Interviewer: A tryptophan sits on a helix at this site, the largest side chain there. What protein does it belong to?

Designer: A STAS/SEC14 domain-containing protein from Adhaeribacter, possibly one domain of it. Our binder is a nanobody. Every structure here is computed, and every effect on binding is judged from those models rather than measured.

Interviewer: The target sequence is: MIPLELTCQNEFVRVETNFDYNYVKITWLQPPSSEIYKRESLAFTHFAIKNNLNNILIDVRERSSLKTIDQDWLVYELFPLFKNRSIRFAYLISIDDFNIMDTYKIHDYILTNPEYNKHVAGMIFLDEAEAQNWLLEIGLYL

The starting nanobody, numbered sequentially rather than by an antibody scheme, is: QVQLVETGGGLVQPGGSLRLSCTASGFTFSRFPMTWYRQAPGKQRELVAVISSSGDKTNYTDSVRGRFTISRDNTKNMVYLQMNSLKPEDTAVYYCNVPGTGSWGQGTQVTVSS

In silico complex, binder last:
């Protein structure tokens, strides 16, 4: 596991970065309201874009499933901010959380969209070390 | 490309058992979690079971807990679903999947009927 530097934290999110690896992790610390979800997701996305942080880990193990309206916002409003950028993103989910369909919906949108699928890679993991290795392409051959 | 082939479905009476198999290829199988989903006619696909990459952790949807067991063999790139005490409501097409890939096989039909 590479070392991470704390960038910011509030009661809803913790953001940690390793600029040498262009790596950023956002950890959801508790379930957000829709307003907080949008605010924190936008702030994170703008930070990642501004700093060319192309290896993105999204830890949702403590976040509840998103409401349908928030899933739609993520897919149609937030994610397009990454358009024309080469990124790798991974979701870190809990094995105890069976409501992972919002994560699959986002992944299916990206993998089937020709605007993204040449430049964007995404996966879902239960283990942080495996997610980091995949993001950094360490020891994985596909 | 990720390829998944499900087998082992069939017609079985209530209370019976079936064992489903999934052969996976096109990726480093042992590094990824695996899932089983099912889809009954006119319904959305639902998650049934999840197994971690090493096989040491599992979870199940409530309606199958205690009746179904997910397992894997990383030397053969196989994932399994042992289904016991089958009920008519378990009737569906069953799919294995790598979480997050969007790659689906043909599935295997399970029909529980007297």
């Amino acid at each position: 596991m590479i070392p991470l530097e704390l960038t910011c934290q509030n009661e809803f999110v913790r953001v940690e970065t390793n600029f040498d690896y262009n790596y950023v992790k956002i950890t959801w610390l508790q379930p957000p309201s829709s307003e907080i979800y949008k605010r924190e997701s936008l702030a994170f996305t703008h930070f990642a874009i501004k700093n060319n942080l192309n290896n993105i880990l999204i830890d949702v193990r403590e976040r509840s499933s998103l409401k349908t309206i928030d899933q739609d916002w993520l897919v149609y409003e937030l994610f397009p901010l990454f358009k024309n950028r080469s990124i790798r993103f991974a979701y870190l989910i809990s094995i105890d959380d069976f409501n992972i369909m919002d994560t699959y919906k986002i992944h299916d949108y990206i993998l089937t969209n020709p605007e993204y699928n040449k430049h964007v890679a995404g996966m879902i993991f239960l283990d942080e070390a495996e997610a980091q290795n995949w993001l950094l392409e360490i020891g994985l051959y596909l | 490309q990720v390829q998944l082939v499900e087998t082992g479905g069939g017609l079985v009476q209530p209370g019976g058992s079936l064992r489903l198999s999934c052969t996976a290829s096109g990726f480093t199988f042992s590094r990824f979690p695996m899932t089983w989903y099912r889809q009954a006619p006119g319904k959305q696909r639902e998650l049934v079971a999840v197994i971690s990459s090493s096989g040491d952790k599992t979870n199940y949807t409530d309606s199958v807990r205690g009746r179904f067991t997910i397992s894997r063999d990383n030397t053969k790139n196989m994932v399994y679903l042992q289904m016991n005490s089958l009920k008519p409501e378990d009737t569906a097409v069953y799919y294995c999947n790598v979480p997050g890939t969007g790659s689906w096989g043909q599935g295997t039909q399970v029909t529980v009927s007297s």

How do they meet?

Designer: In the binder's CDR1, Phe32 rests against that tryptophan, Trp134, and Arg31 forms a salt bridge with target Glu130. CDR3 lies against the strand carrying Met123 and Ile124, while CDR2 and the framework meet a loop bearing Ile95 and Phe98. Each round mutates the baseline, the best design so far.

Interviewer: What comes of phenylalanine 27 to methionine in CDR1, with proline 99 to phenylalanine in CDR3?

Designer: The pair is predicted to impair binding. Phe27 has no steady contact beforehand, while Pro99 packs against target Tyr104 and Ile124. The variant cannot be placed reliably, so neither mutation can be singled out.

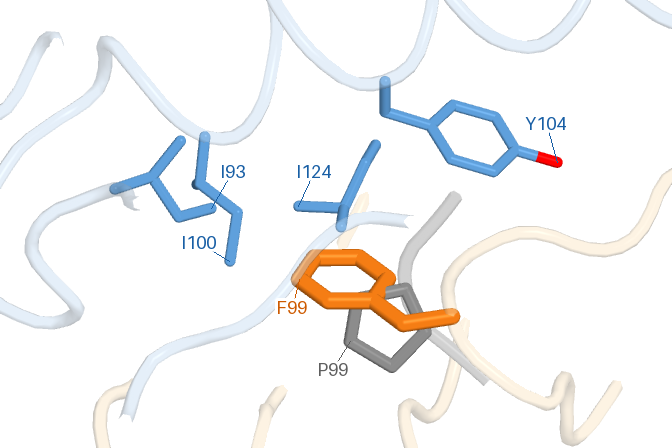
Proline 99 to phenylalanine near target Tyr104 and Ile124, with the old side chain gray, the new one orange and target residues blue. Dashes in these pictures mark polar contacts in a single prediction; the discussion ignores those that don't recur across predictions.

Interviewer: And arginine 31 to tyrosine with phenylalanine 32 to isoleucine?

Designer: These are predicted to be damaging. They remove both the charge that pairs with target Glu130 and the ring that meets Met123, Phe125 and Trp134. Either could matter, but the new pose is too uncertain to say.

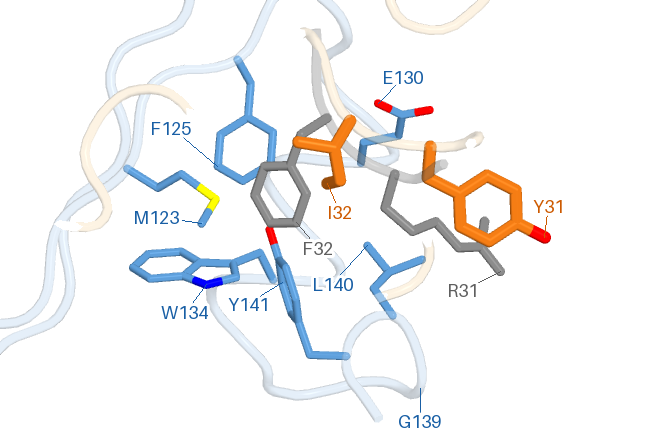
Arginine 31 to tyrosine and phenylalanine 32 to isoleucine near target Phe125, Glu130 and Trp134.

Interviewer: What about asparagine 97 to tryptophan, in CDR3?

Designer: It is predicted to be tolerated, with little change. Asn97 has no consistent partner, and the tryptophan reaches target His107, but binder Thr101 loses Met123. Gain and loss may cancel, and the starting design remains the baseline.

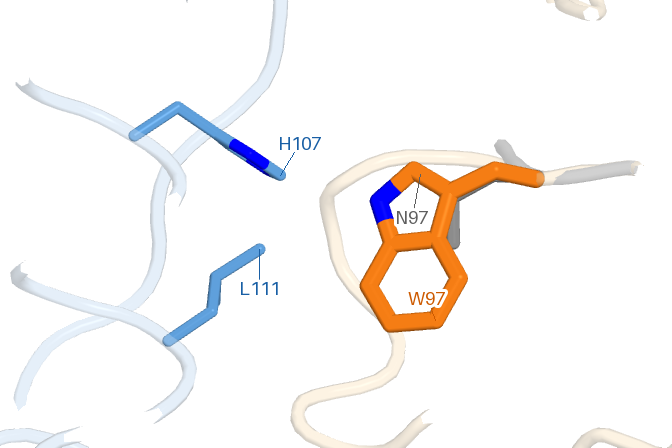
Asparagine 97 to tryptophan near target His107 and Leu111, with the old binder laid onto the new pose.

Interviewer: How does proline 33 to leucine fare alongside lysine 57 to arginine?

Designer: Together they are predicted to improve binding greatly, and both enter the baseline. In CDR1, Pro33 reaches only target Leu126, whereas leucine also covers Ile124 and Phe125, plausibly burying more nonpolar surface. In CDR2, arginine lies against Ile95, which lysine only grazes. Binder Tyr37 and Ser53 gain hydrogen bonds to Tyr104 and Glu130 respectively, while binder Asn59 stops packing against Ile95. This round cannot divide the credit.

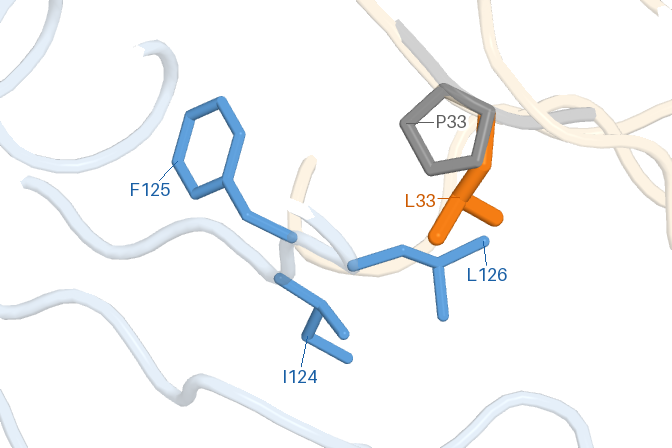
Proline 33 to leucine beside target Ile124, Phe125 and Leu126.

Interviewer: Does glycine 100 to histidine, in CDR3, change anything?

Designer: It is predicted to impair binding. Gly100 skims the target around His107 and the strand from Gly122 to Ile124. Histidine packs against Met123, but binder Thr101 loses that residue, and the bond from Tyr37 to target Tyr104 disappears.

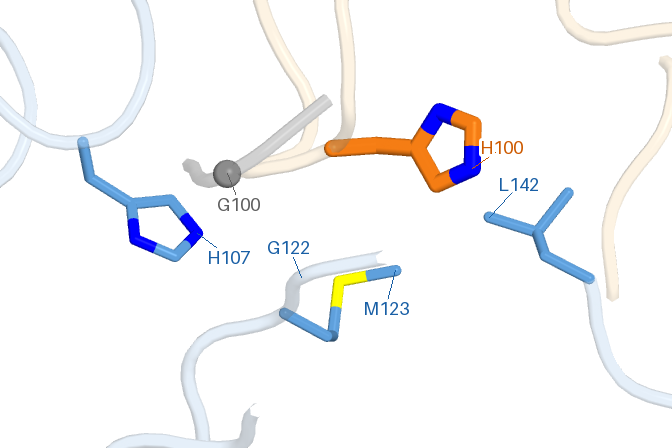
Glycine 100 to histidine near target His107, Gly122 and Met123.

Interviewer: And glycine 100 to lysine?

Designer: That is also predicted to be damaging, with the same contacts gained and lost. Since a ring and a flexible chain behave alike, I infer that the loop needs glycine's small size or backbone freedom. Gly100 stays.

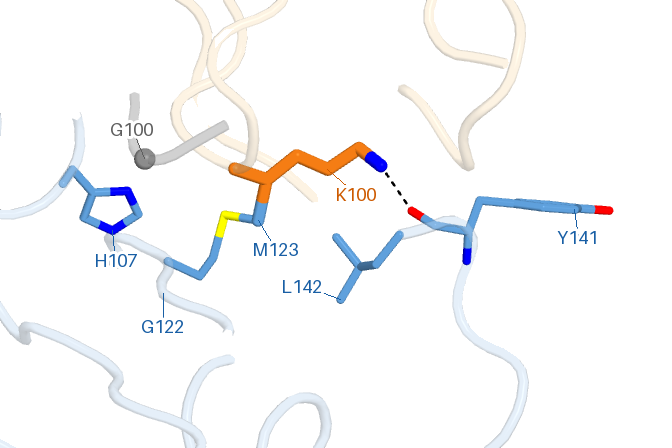
Glycine 100 to lysine near target His107, Met123 and Leu142.

Interviewer: Take threonine 28 to glutamine with leucine 33 to glutamate.

Designer: The pair is predicted to impair binding severely. Thr28 has no steady contact at this stage, while Leu33 covers target Ile124, Phe125 and Leu126. Burying a carboxylate there would probably be costly, though with two mutations and no dependable pose, that is only an inference.

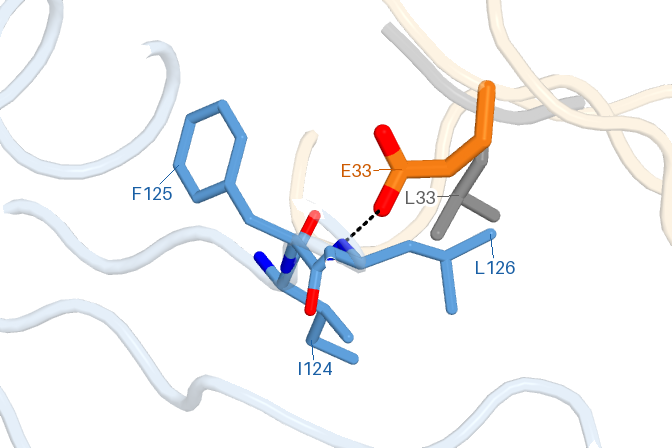
Leucine 33 to glutamate beside target Ile124, Phe125 and Leu126.

Interviewer: What happens with arginine 31 to serine?

Designer: It is predicted to be advantageous, and Ser31 joins the baseline. By now Arg31 has lost its salt bridge and only brushes target Glu130 and its surroundings. Serine also makes just light contact. Binder Thr101 gains Leu142, although Tyr37 loses its bond to Tyr104. Perhaps shedding a long, underused side chain lets the target's tail settle closer.

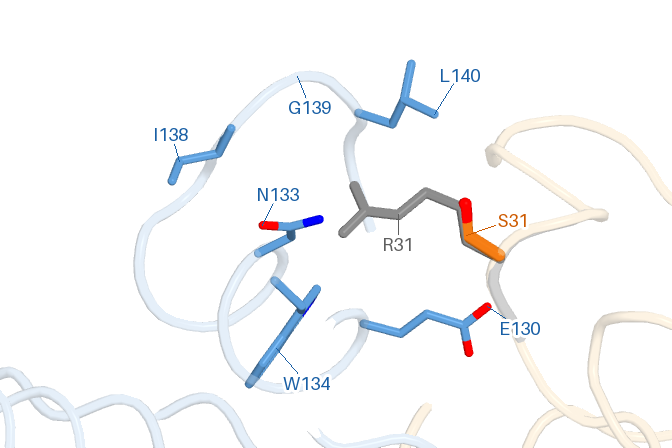
Arginine 31 to serine near target Glu130, Trp134 and Leu140.

Interviewer: In CDR2, how about asparagine 59 to histidine?

Designer: Binding is predicted to suffer. Asn59 hydrogen-bonds to the backbone of target Ile95 and packs against Phe98. Histidine keeps the bond, but leans on Ile95 instead of Phe98, so the bond alone seems insufficient.

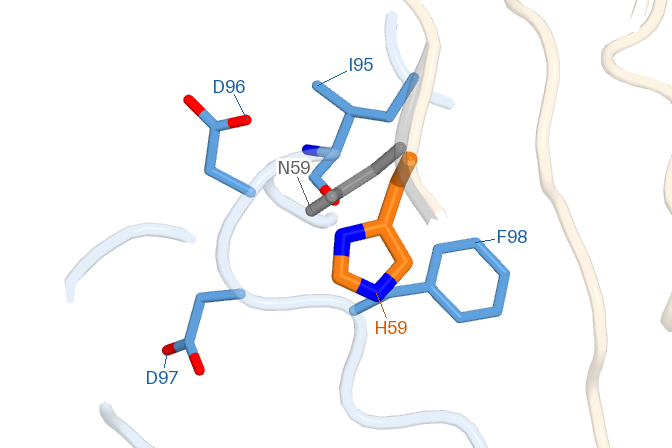
Asparagine 59 to histidine beside target Ile95 and Phe98.

Interviewer: And asparagine 59 to threonine?

Designer: This too is predicted to impair binding. Threonine packs against target Ile95 and Phe98, and binder Ser31 picks up Leu140, but the backbone hydrogen bond is gone. Asparagine appears to suit this loop because it supplies both the bond and the Phe98 contact, so it stays.

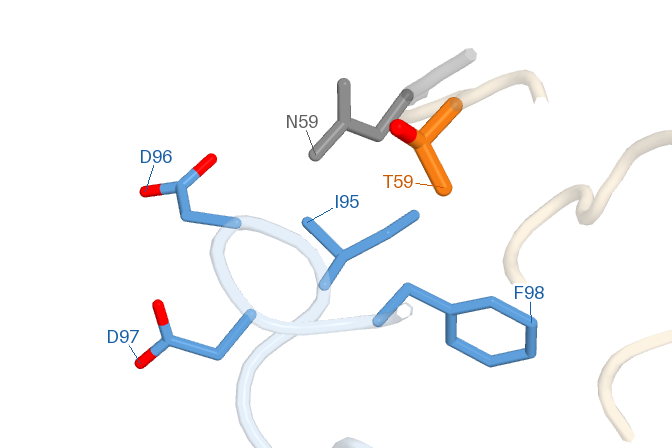
Asparagine 59 to threonine beside target Ile95 and Phe98.

Interviewer: Back in CDR1, what does threonine 28 to isoleucine do?

Designer: The mutation is predicted to be damaging. In the present baseline, Thr28 rests on target Leu140. Isoleucine gives that up and only grazes Tyr141, so a greasier side chain does not automatically pack better.

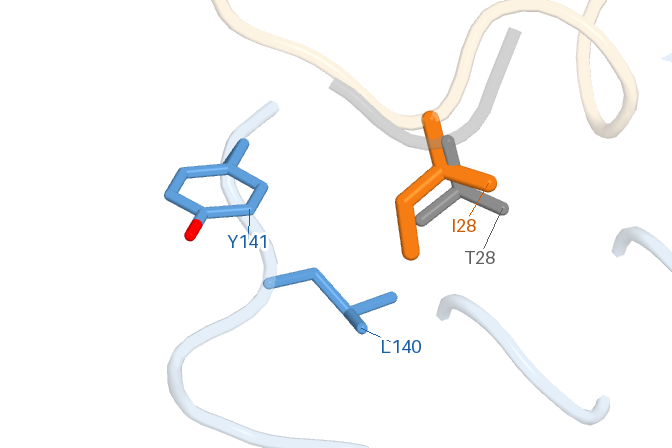
Threonine 28 to isoleucine near target Leu140 and Tyr141.

Interviewer: What about threonine 28 to methionine with phenylalanine 32 to alanine?

Designer: They are predicted to be highly damaging. Methionine reaches target Leu140 and Tyr141, but alanine holds none of Phe32's partners: Met123, Phe125, Trp134 and Leu142. Binder Phe27 also loses Leu142, and Leu33 slips off Ile124 and Phe125. The missing ring is the likelier cause, though it is not tested alone.

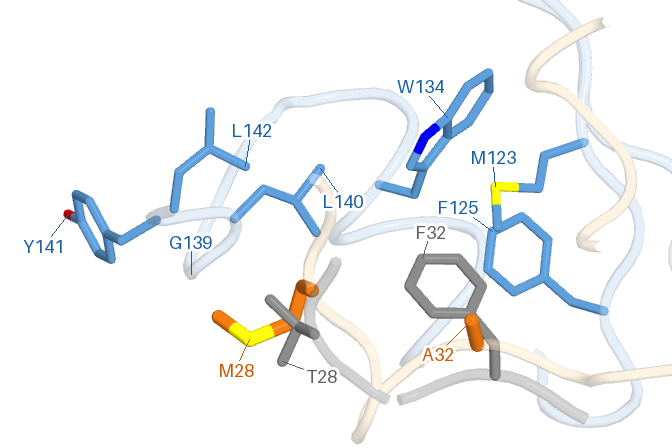
Phenylalanine 32 to alanine and threonine 28 to methionine near target Phe125, Trp134, Leu140 and Tyr141.

Interviewer: How does valine 98 to tyrosine turn out, in CDR3?

Designer: It is predicted to impair binding. Val98 sits just within reach of target Met123 and Leu142. Tyrosine packs against Met123, as binder Pro99 now does, but Thr101 loses Met123, and Phe27 and Phe32 lose Leu142. The larger ring seems to displace its neighbours' contacts.

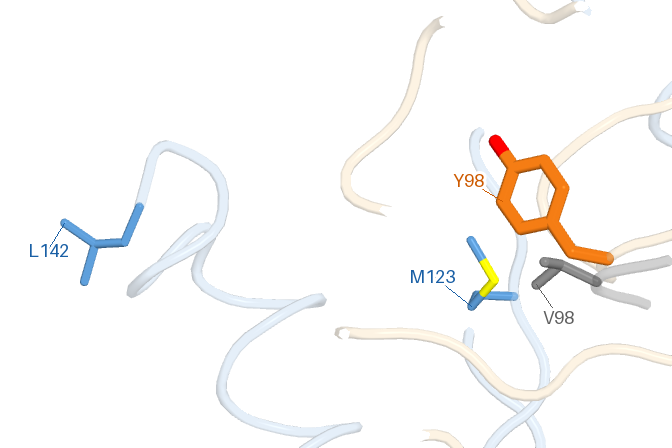
Valine 98 to tyrosine near target Met123 and Leu142.

Interviewer: And phenylalanine 32 to tyrosine with asparagine 59 to serine?

Designer: That combination is predicted to impair binding sharply. Tyrosine keeps all of Phe32's partners, so the contacts show no fault there, although a buried hydroxyl could carry a cost. Serine packs against target Ile95 but loses the backbone bond and Phe98, and binder Arg57 leaves Ile95. That fits the other results at position 59 without clearing the tyrosine.

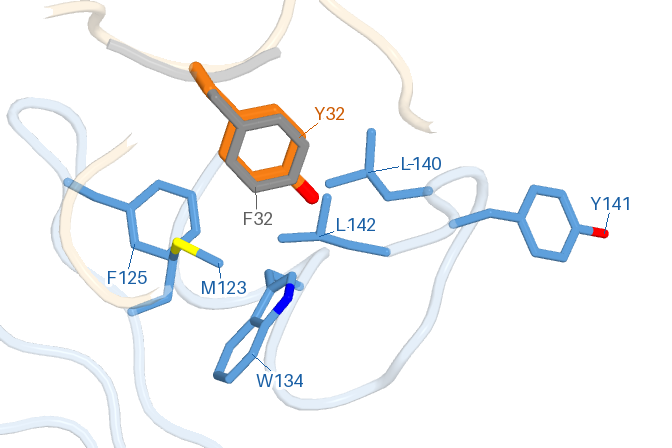
Phenylalanine 32 to tyrosine among target Met123, Phe125, Trp134 and Leu142.

Interviewer: What does leucine 33 to arginine do?

Designer: It is predicted to be severely damaging, even as a lone mutation. Leucine's fit against target Ile124, Phe125 and Leu126 gives way to a complex with no reliable pose. Taken with the glutamate variant, this suggests the patch disfavors charge of either sign.

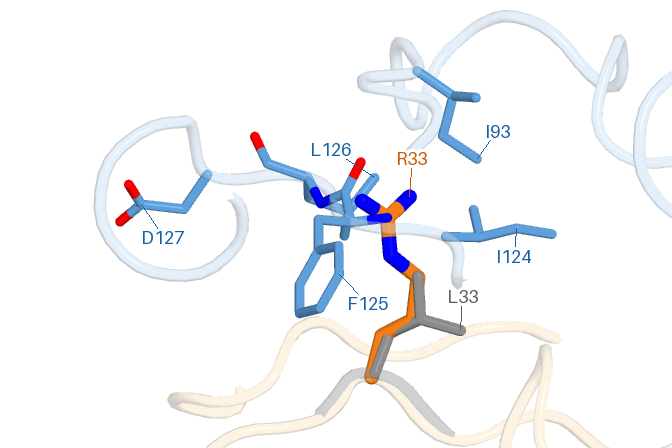
Leucine 33 to arginine near target Ile124, Phe125 and Leu126, with the variant laid onto the earlier design's pose.

Interviewer: Consider phenylalanine 32 to glycine with valine 50 to leucine.

Designer: These are predicted to impair binding heavily. In CDR2, leucine keeps valine's contact with target Ile95 and adds Phe98. Gly32, however, has no steady partner, binder Leu33 loses Ile124 and Phe125, and Thr101 loses Leu142. The echo of the alanine variant suggests that Phe32 helps seat Leu33. The separate effect of Leu50 is unknown.

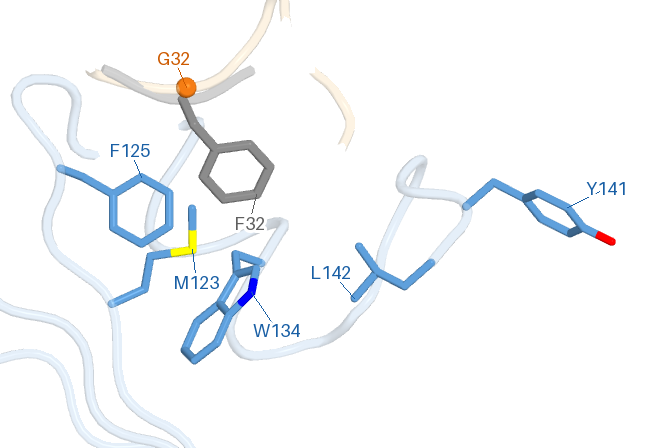
Phenylalanine 32 to glycine near target Met123, Phe125 and Trp134.

Interviewer: And arginine 57 to glutamine?

Designer: It is predicted to be tolerated, with no clear gain, so Arg57 stays. Both side chains lie against target Ile95, and the positive charge appears dispensable. That hints that Leu33 supplies most of the earlier paired gain, though it is never introduced alone.

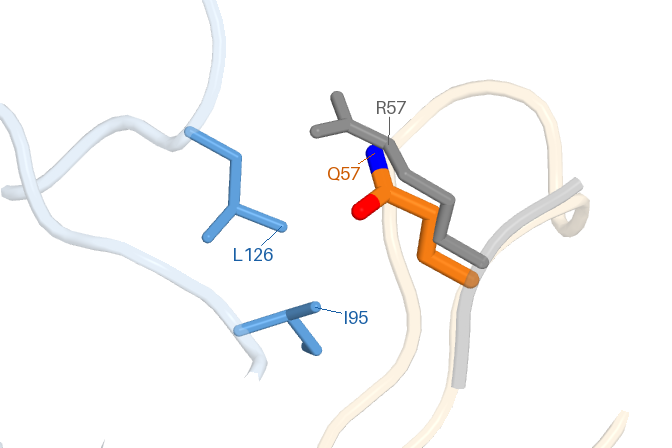
Arginine 57 to glutamine near target Ile95 and Leu126.

Interviewer: Which design comes out best overall?

Designer: The one carrying arginine 31 to serine, proline 33 to leucine and lysine 57 to arginine. It is predicted to bind far better than the start, with moderate confidence in its modelled interface.

Its sequence is: QVQLVETGGGLVQPGGSLRLSCTASGFTFSSFLMTWYRQAPGKQRELVAVISSSGDRTNYTDSVRGRFTISRDNTKNMVYLQMNSLKPEDTAVYYCNVPGTGSWGQGTQVTVSS

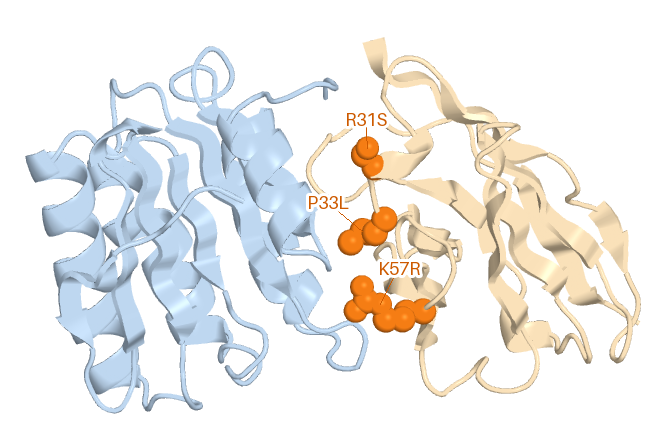
The final complex, with the target pale blue, the binder pale orange and the side chains that differ from the start as orange spheres.

Interviewer: So what does this target want from a binder?

Designer: The predictions favor a nonpolar core, with binder Phe32 against target Met123, Phe125, Trp134 and Leu142, and Leu33 across Ile124, Phe125 and Leu126. Around it, binder Phe27 and Thr28 hold the target's tail, Pro99 and Thr101 lie along the strand, and Ser53 hydrogen-bonds to Glu130.

At the target's Ile95 and Phe98 loop, they favor asparagine at binder position 59, combining a backbone hydrogen bond with packing, supported by Leu47 and Val50. Position 57 accepts arginine or glutamine, and position 31 does better with serine than arginine. They weigh against charge at 33, removing the ring at 32, and extra bulk at 98 or 100, where new contacts come at the expense of existing ones.